Interviewer: The target is a helix-turn-helix domain-containing protein from Bacillus: MKLTAEMLPLIRACRGLSQNEFADYSGIPQARLSDIETGKISISDYYSGKLFLAIGKLKFDEKELNHIAELTELKK

The starting binder is a nanobody: EVQLVESGGGQVETGGSLRLSCQASGSTFSTMAVAWFRQRPGKEREFVATIFPSGKHITYGSSVKGRFTISRDNAKSTVYLQMNSLKPEDTAVYYCYASNKIPESWGQGTQVTVSS

A model of the two together, with the target as the first chain:
Amino acid sequence: MKLTAEMLPLIRACRGLSQNEFADYSGIPQARLSDIETGKISISDYYSGKLFLAIGKLKFDEKELNHIAELTELKK
Amino acid sequence: EVQLVESGGGQVETGGSLRLSCQASGSTFSTMAVAWFRQRPGKEREFVATIFPSGKHITYGSSVKGRFTISRDNAKSTVYLQMNSLKPEDTAVYYCYASNKIPESWGQGTQVTVSS
């Protein structure tokens, strides 16, 4: 699956992190993370890397990420 | 601790191909997501491609989509990056990264140099 902007609020919620806490954890400025989550900007290759590293540090496995992706599809 | 060894780097002409390998030591490779990153001269490290344990979920960075192919062989504990149609802009140190239920691990990197 590809990480999508819709997945990010669910990813951070699964670990009990606010947007600001997740931004700090991932090294993405909060304003940019907010712009990504609201669809104002796309996820660049640079930010995709930071997000993947953060997800790894937070110990997400493929099953969890796939379930989150499925949840975002159900809302469509 | 998981040890990652990148190999397959080298010098190649524009338009050429290289195949990078990332071999993991340790018994848990089949449960790890593996990603390739690269760091171009004077640039920050950027995402290249990732492949999840099942092999069914693959993502490419926008700068390499259509030219690079990531694959994995769980029996050999290895992830491959097939790089085709190489450009001078692909010159970088390439790193593999494994996470997902294992302590974060970086490989040592392998240099790819694409000459014009």

Where do they meet?

Designer: Mainly along a helical stretch of the target, with F52 and L53 forming a hydrophobic patch between acidic D45 and E62. The binder's framework covers the D45 end, and its CDR2 meets E62 and the target's N-terminus. Numbering is sequential along each chain, not by an antibody scheme, and both chains have an F52. Every structure and binding outcome here is computed rather than measured. Each variant is compared with its parent, the best design so far.

Interviewer: With A35G, does the binder become less sticky toward the target?

Designer: Yes, it is predicted to be less sticky. Framework A35 rests against target F52, and the glycine variant has no reliable pose. Losing the methyl group may cost packing or loosen the binder's strand.

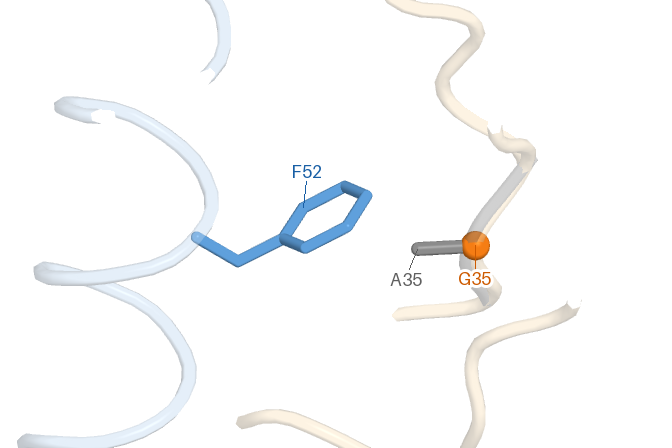
A35G is laid onto the parent's pose near target F52, with the old side chain gray, the new one orange and target residues blue. These views use one predicted model apiece and draw its polar contacts as dashes; a bond that most other predictions lack is treated as absent in the text.

Interviewer: How would you classify the effect of binder F52Y with S99G?

Designer: Predicted binding is greatly decreased. In the parent, CDR2's F52 lies against target E62 and L65, while CDR3's S99 grazes target F52 and G56. The variant cannot be placed confidently, and the added hydroxyl and the more flexible loop can't be judged separately.

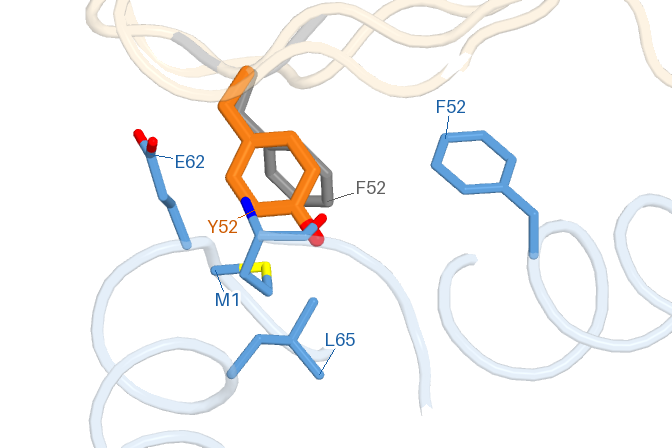
Binder F52Y is overlaid on the parent's pose beside target M1, F52, E62 and L65.

Interviewer: Say whether P53S with N100D raises binding.

Designer: It doesn't; it lowers predicted binding sharply. Binder P53 originally touches target E62, and binder N100 skims target G56. No dependable pose emerges, but the pair may relax CDR2 while adding negative charge near an acidic target loop.

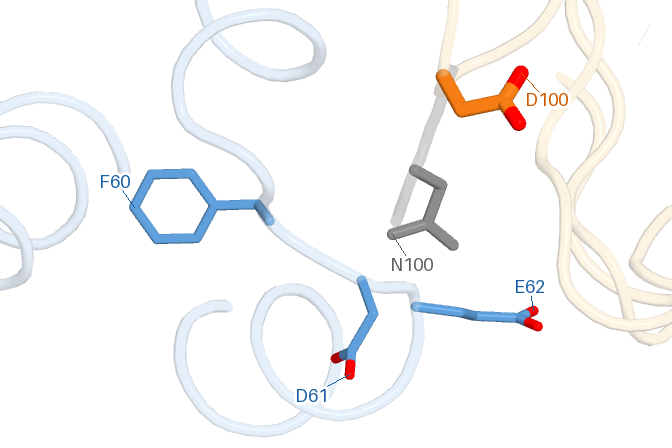
N100D is shown on the parent's pose with target F60, D61 and E62.

Interviewer: Is the interaction likely to be reinforced by T59Y with P103Q?

Designer: No, it is predicted to stay about the same, so the parent stays. In CDR2, Y59 keeps threonine's hydrogen bond to the target M1 backbone and its contact with K2, adding packing against target M1 and F52. Binder position 103 makes no lasting contact either way. Binder K101 gains a salt bridge to target E64 but nears positive R15, and binder A33, A35 and F37 lose target F52. Gains and losses may cancel.

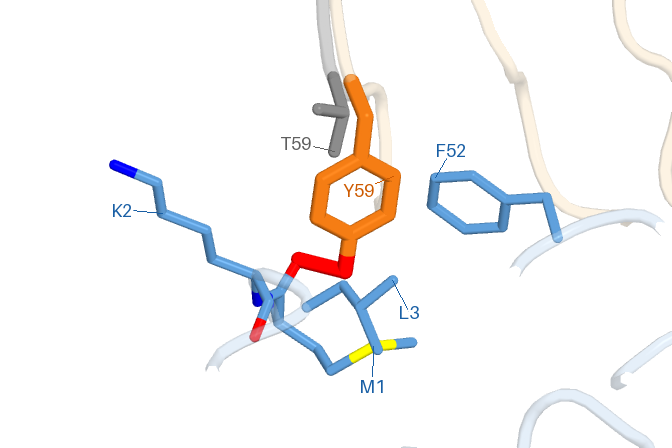
T59Y is shown with target M1, K2, L3 and F52.

Interviewer: Does A33K with I102Q make the binder less sticky?

Designer: Yes, less sticky in the prediction. CDR1's A33 sits against target F52 in the parent, while binder I102 has no steady contact. Burying a charge beside that ring could be costly, but the new pose is uncertain and neither mutation is isolated.

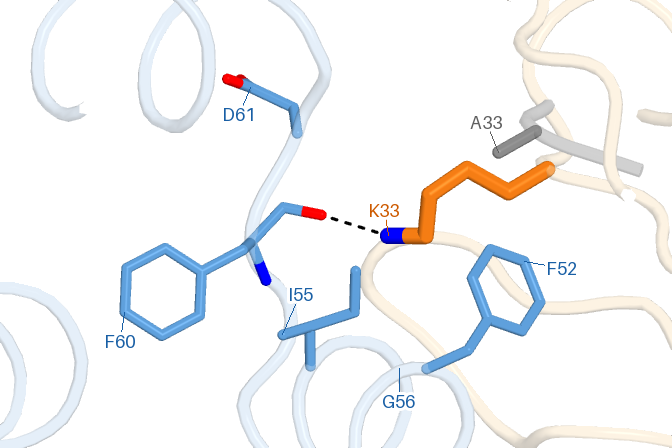
A33K is shown with target F52, I55, G56, F60 and D61.

Interviewer: Classify the effect of A33V alone.

Designer: Computed binding is decreased, with no clear pose. Valine's branching near the backbone may fit poorly where alanine meets target F52. Extra hydrophobicity alone seems insufficient.

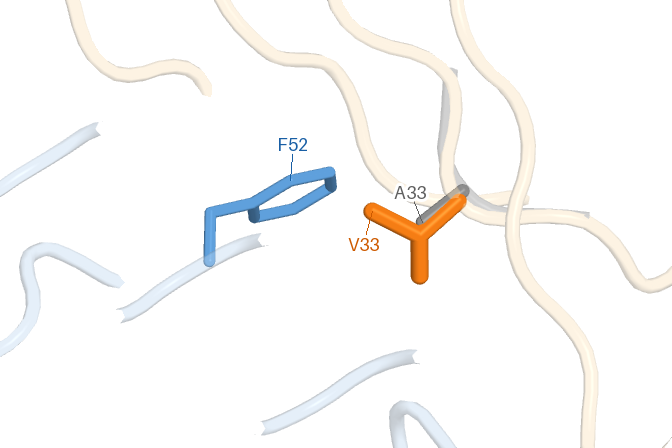
A33V is laid onto the parent's pose beside target F52.

Interviewer: Does Y97F with S99K raise binding?

Designer: It doesn't; modelled binding falls steeply. Binder Y97, which leans on target L53, loses its hydroxyl, and little S99 becomes long and charged beside target F52 and G56. Either could matter, and the new contacts are unresolved.

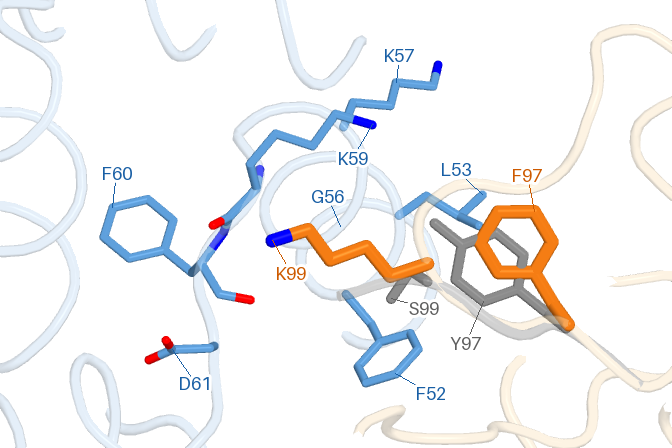
S99K and Y97F are overlaid on the parent's pose near target F52, L53, G56 and K57.

Interviewer: Is binder F52N with Y97G likely to reinforce the interaction?

Designer: No, it is predicted to undermine it severely. One ring is removed from target E62 and L65, another from target L53. Lost packing is a plausible cause, though there is no trustworthy pose to confirm it.

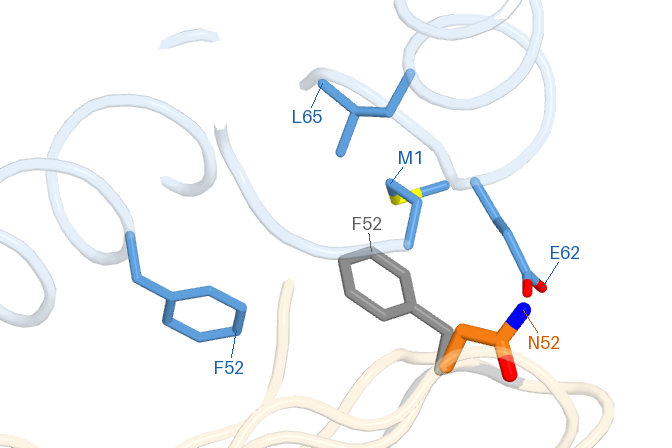
Binder F52N is shown on the parent's pose with target M1, F52, E62 and L65.

Interviewer: With F52N and S54G, does the binder become less sticky?

Designer: Yes, it is expected to be less sticky. Besides the ring, this removes the hydroxyl of binder S54, which hydrogen-bonds to target E62 through both side chain and backbone. CDR2's hold probably suffers, although the variant's placement is unclear.

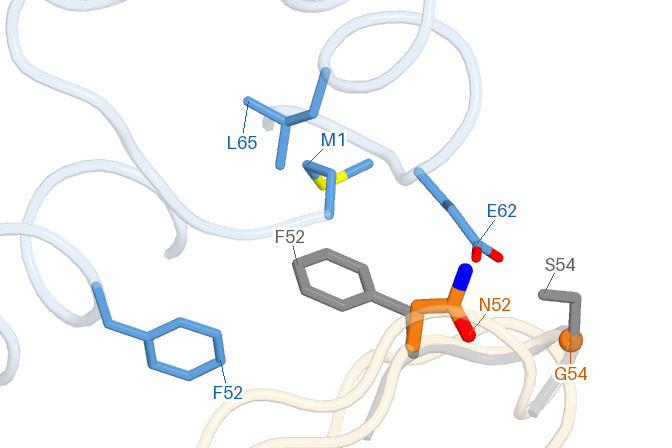
Binder F52N and S54G are laid onto the parent's pose near target M1, F52, E62 and L65.

Interviewer: Is binding increased, decreased or unchanged by S99V?

Designer: Greatly decreased, by prediction. Serine only brushes target F52 and G56, and valine yields no settled pose, so contacts don't explain the size of the drop. The spot may need something small and polar.

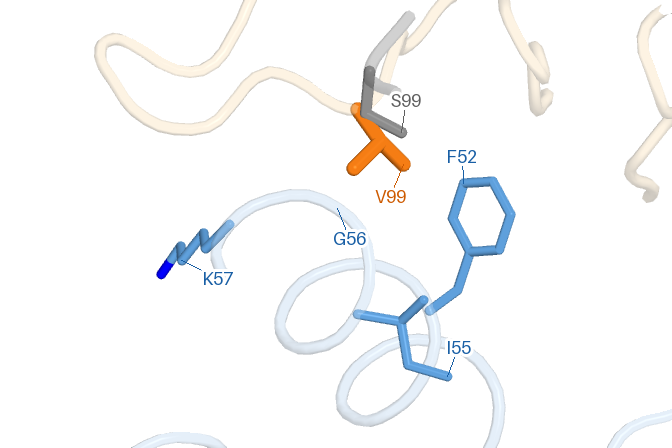
S99V is overlaid on the parent's pose with target F52, I55, G56 and K57.

Interviewer: Say whether T59V raises binding.

Designer: It doesn't; it lowers computed binding and leaves the pose uncertain. Valine has threonine's shape without its hydroxyl. Threonine and tyrosine both hydrogen-bond to the target M1 backbone, suggesting that this bond matters.

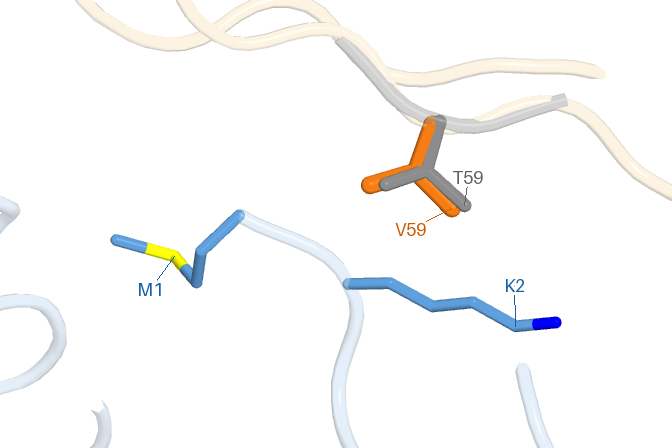
T59V is shown on the parent's pose beside target M1 and K2.

Interviewer: Is the interaction likely to be reinforced by S54H with Y97F?

Designer: No, it is predicted to be badly undermined, without a reliable pose. Histidine may disturb serine's bonds to target E62. Phenylalanine keeps a ring for target L53, but with a second mutation again present, its effect is unknown.

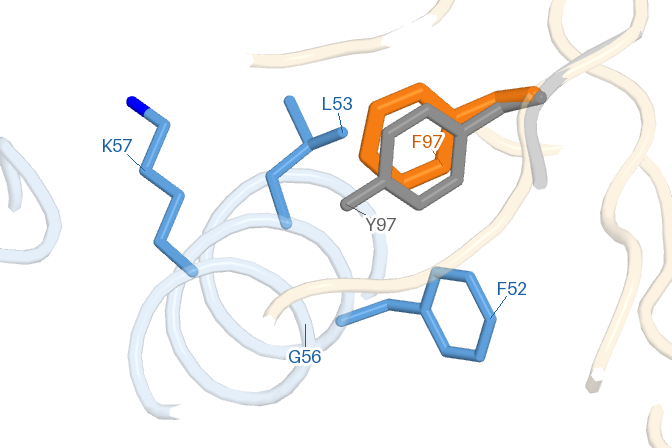
Y97F is laid onto the parent's pose near target F52, L53, G56 and K57.

Interviewer: Does S54E make the binder less sticky?

Designer: Yes, far less in the prediction, so the starting design remains the parent. A hydrogen-bond donor facing target E62 becomes another negative charge. Repulsion is a reasonable inference, though the new geometry is unresolved.

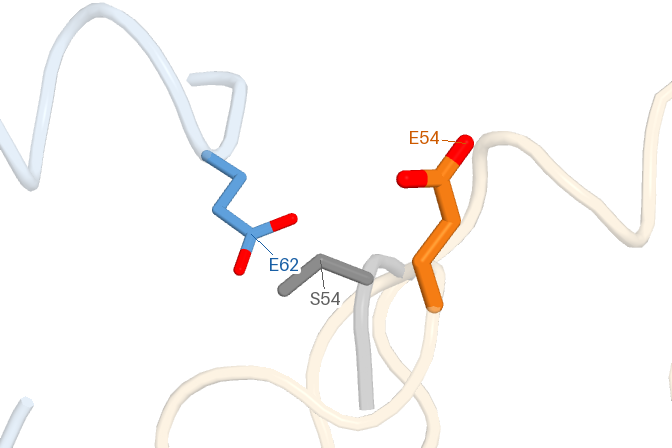
S54E is overlaid on the parent's pose beside target E62.

Interviewer: Classify the effect of A33W with H57N.

Designer: Predicted binding is increased, and this becomes the parent. Where alanine reaches only target F52, W33 spans F52, I55 and G56 and hydrogen-bonds to the target F60 backbone. In CDR2, N57 keeps histidine's packing on target M1 and bond to E62, gives up packing on E62, and adds bonds to target N66 and the M1 backbone.

Elsewhere, binder F47 takes over from A35 and F37 against target F52, binder S99 bonds to the target G56 backbone, and binder K101 approaches target R15. The broad indole and compact amide both seem to suit their surroundings, so neither gets sole credit.

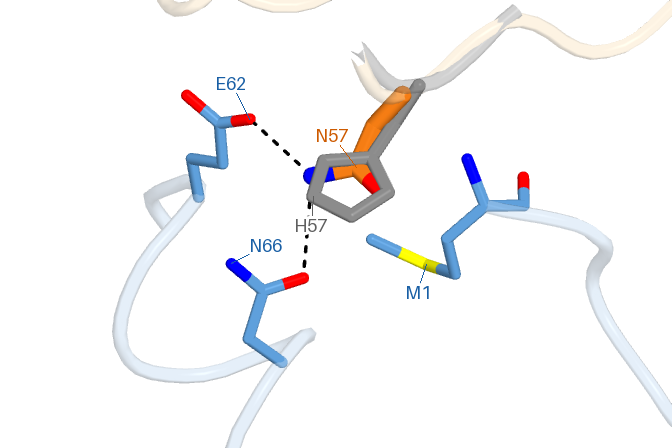
H57N is shown with target M1, E62 and N66.

Interviewer: Does S54G with I102L raise binding?

Designer: It doesn't; modelled binding drops. Binder G54 keeps the backbone bond to target E62 but loses the side-chain one, while L102 loses isoleucine's faint contact with target K59. The missing hydroxyl seems the likelier cause, though it isn't isolated.

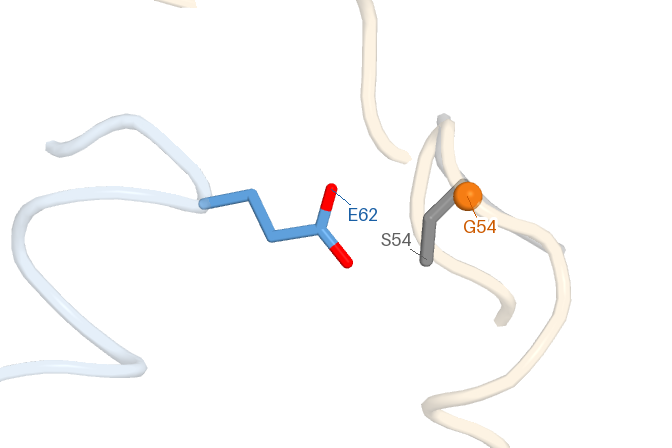
S54G is shown beside target E62.

Interviewer: Is T50Y with N57Y likely to reinforce the interaction?

Designer: No, it is expected to undermine it greatly. In the parent, binder T50 nestles against target F52, and binder N57 bonds to target M1, E62 and N66. Two bulky rings may crowd that area, but no convincing pose shows how.

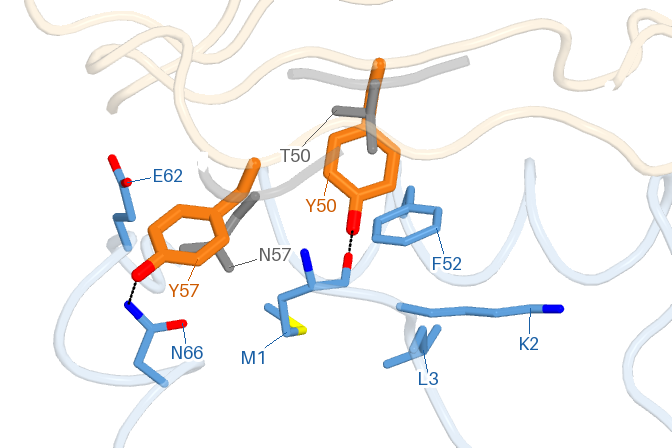
N57Y and T50Y are shown with target M1, F52, E62 and N66.

Interviewer: With W33V and P103Y, is the binder less sticky?

Designer: Yes, it is predicted to be. V33 holds none of tryptophan's contacts, and Y103 loses proline's light touch on target K59. Binder S99's bond to target G56 also goes, and binder K101 leaves target R15. Valine appears too short to replace the indole, although P103Y may contribute.

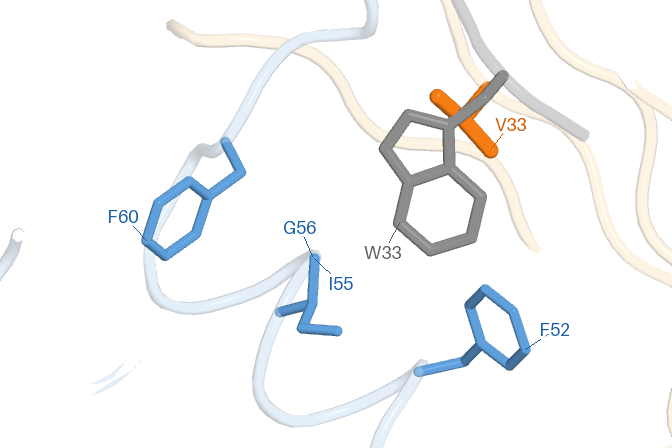
W33V is shown with target F52, I55, G56 and F60.

Interviewer: How would you classify P103E?

Designer: Computed binding is greatly increased, and this becomes the parent. The contacts don't explain it: this CDR3 residue only grazes target K59 before and after, and binder F52 loses contact with target M1. Longer-range attraction to the lysine, or a loop freed from proline, might help.

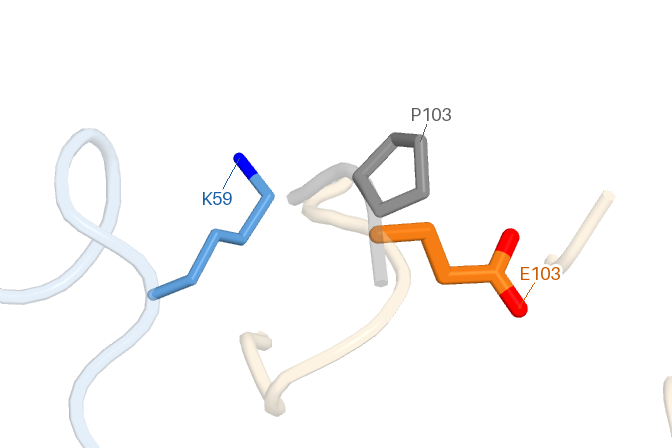
P103E is shown beside target K59.

Interviewer: Say whether S54R raises binding.

Designer: It doesn't; it lowers predicted binding. Arginine retains the backbone bond to target E62 but loses serine's side-chain bond and forms no salt bridge. Fit seems to count for more here than opposite charge.

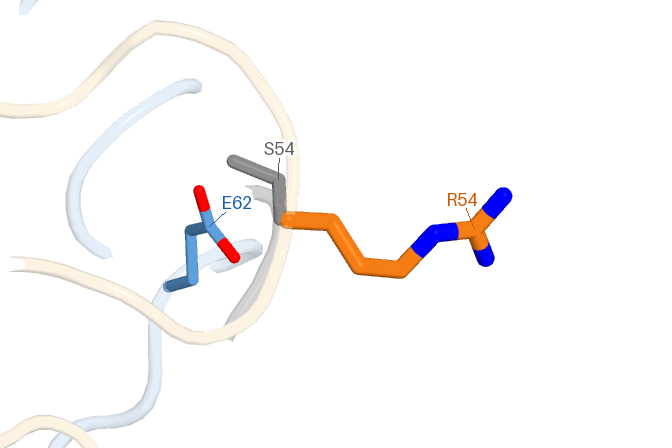
S54R is shown beside target E62.

Interviewer: Which design comes out best overall?

Designer: The one carrying A33W, H57N and P103E: EVQLVESGGGQVETGGSLRLSCQASGSTFSTMWVAWFRQRPGKEREFVATIFPSGKNITYGSSVKGRFTISRDNAKSTVYLQMNSLKPEDTAVYYCYASNKIEESWGQGTQVTVSS

Its predicted binding is far better than the starting design's, with moderate confidence in the modelled interface.

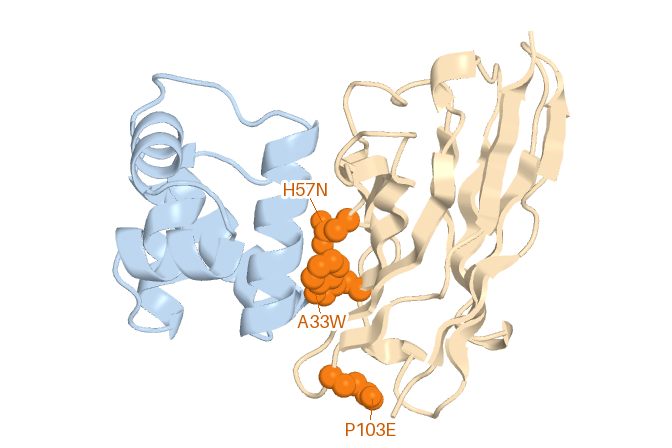
The whole final complex shows the target in pale blue, the binder in pale orange and the side chains that differ from the start as orange spheres.

Interviewer: What does this target want from a binder?

Designer: The predictions favor covering the target's F52 and L53 patch with binder W33, F37, F47, T50, Y97 and W106, mostly aromatic side chains. At 33, they favor a broad ring that can also donate a hydrogen bond.

Around target E62, they favor packing from binder F52 and P53, with compact hydrogen-bonding side chains at 54 and 57. Hydroxyls at binder 59 and 99 suit the target backbone at M1 and G56, and glutamate is favored at binder 103 for uncertain reasons. Binder S62 and S63 bond to target D45, though no variant tests them.

In the binder, the predictions argue against valine at 33, 59 or 99, glycine at 35, and long side chains of either charge at 54. On the weaker evidence of paired mutations, they also discourage removing the rings at 52 and 97 or putting tyrosines at 50 and 57.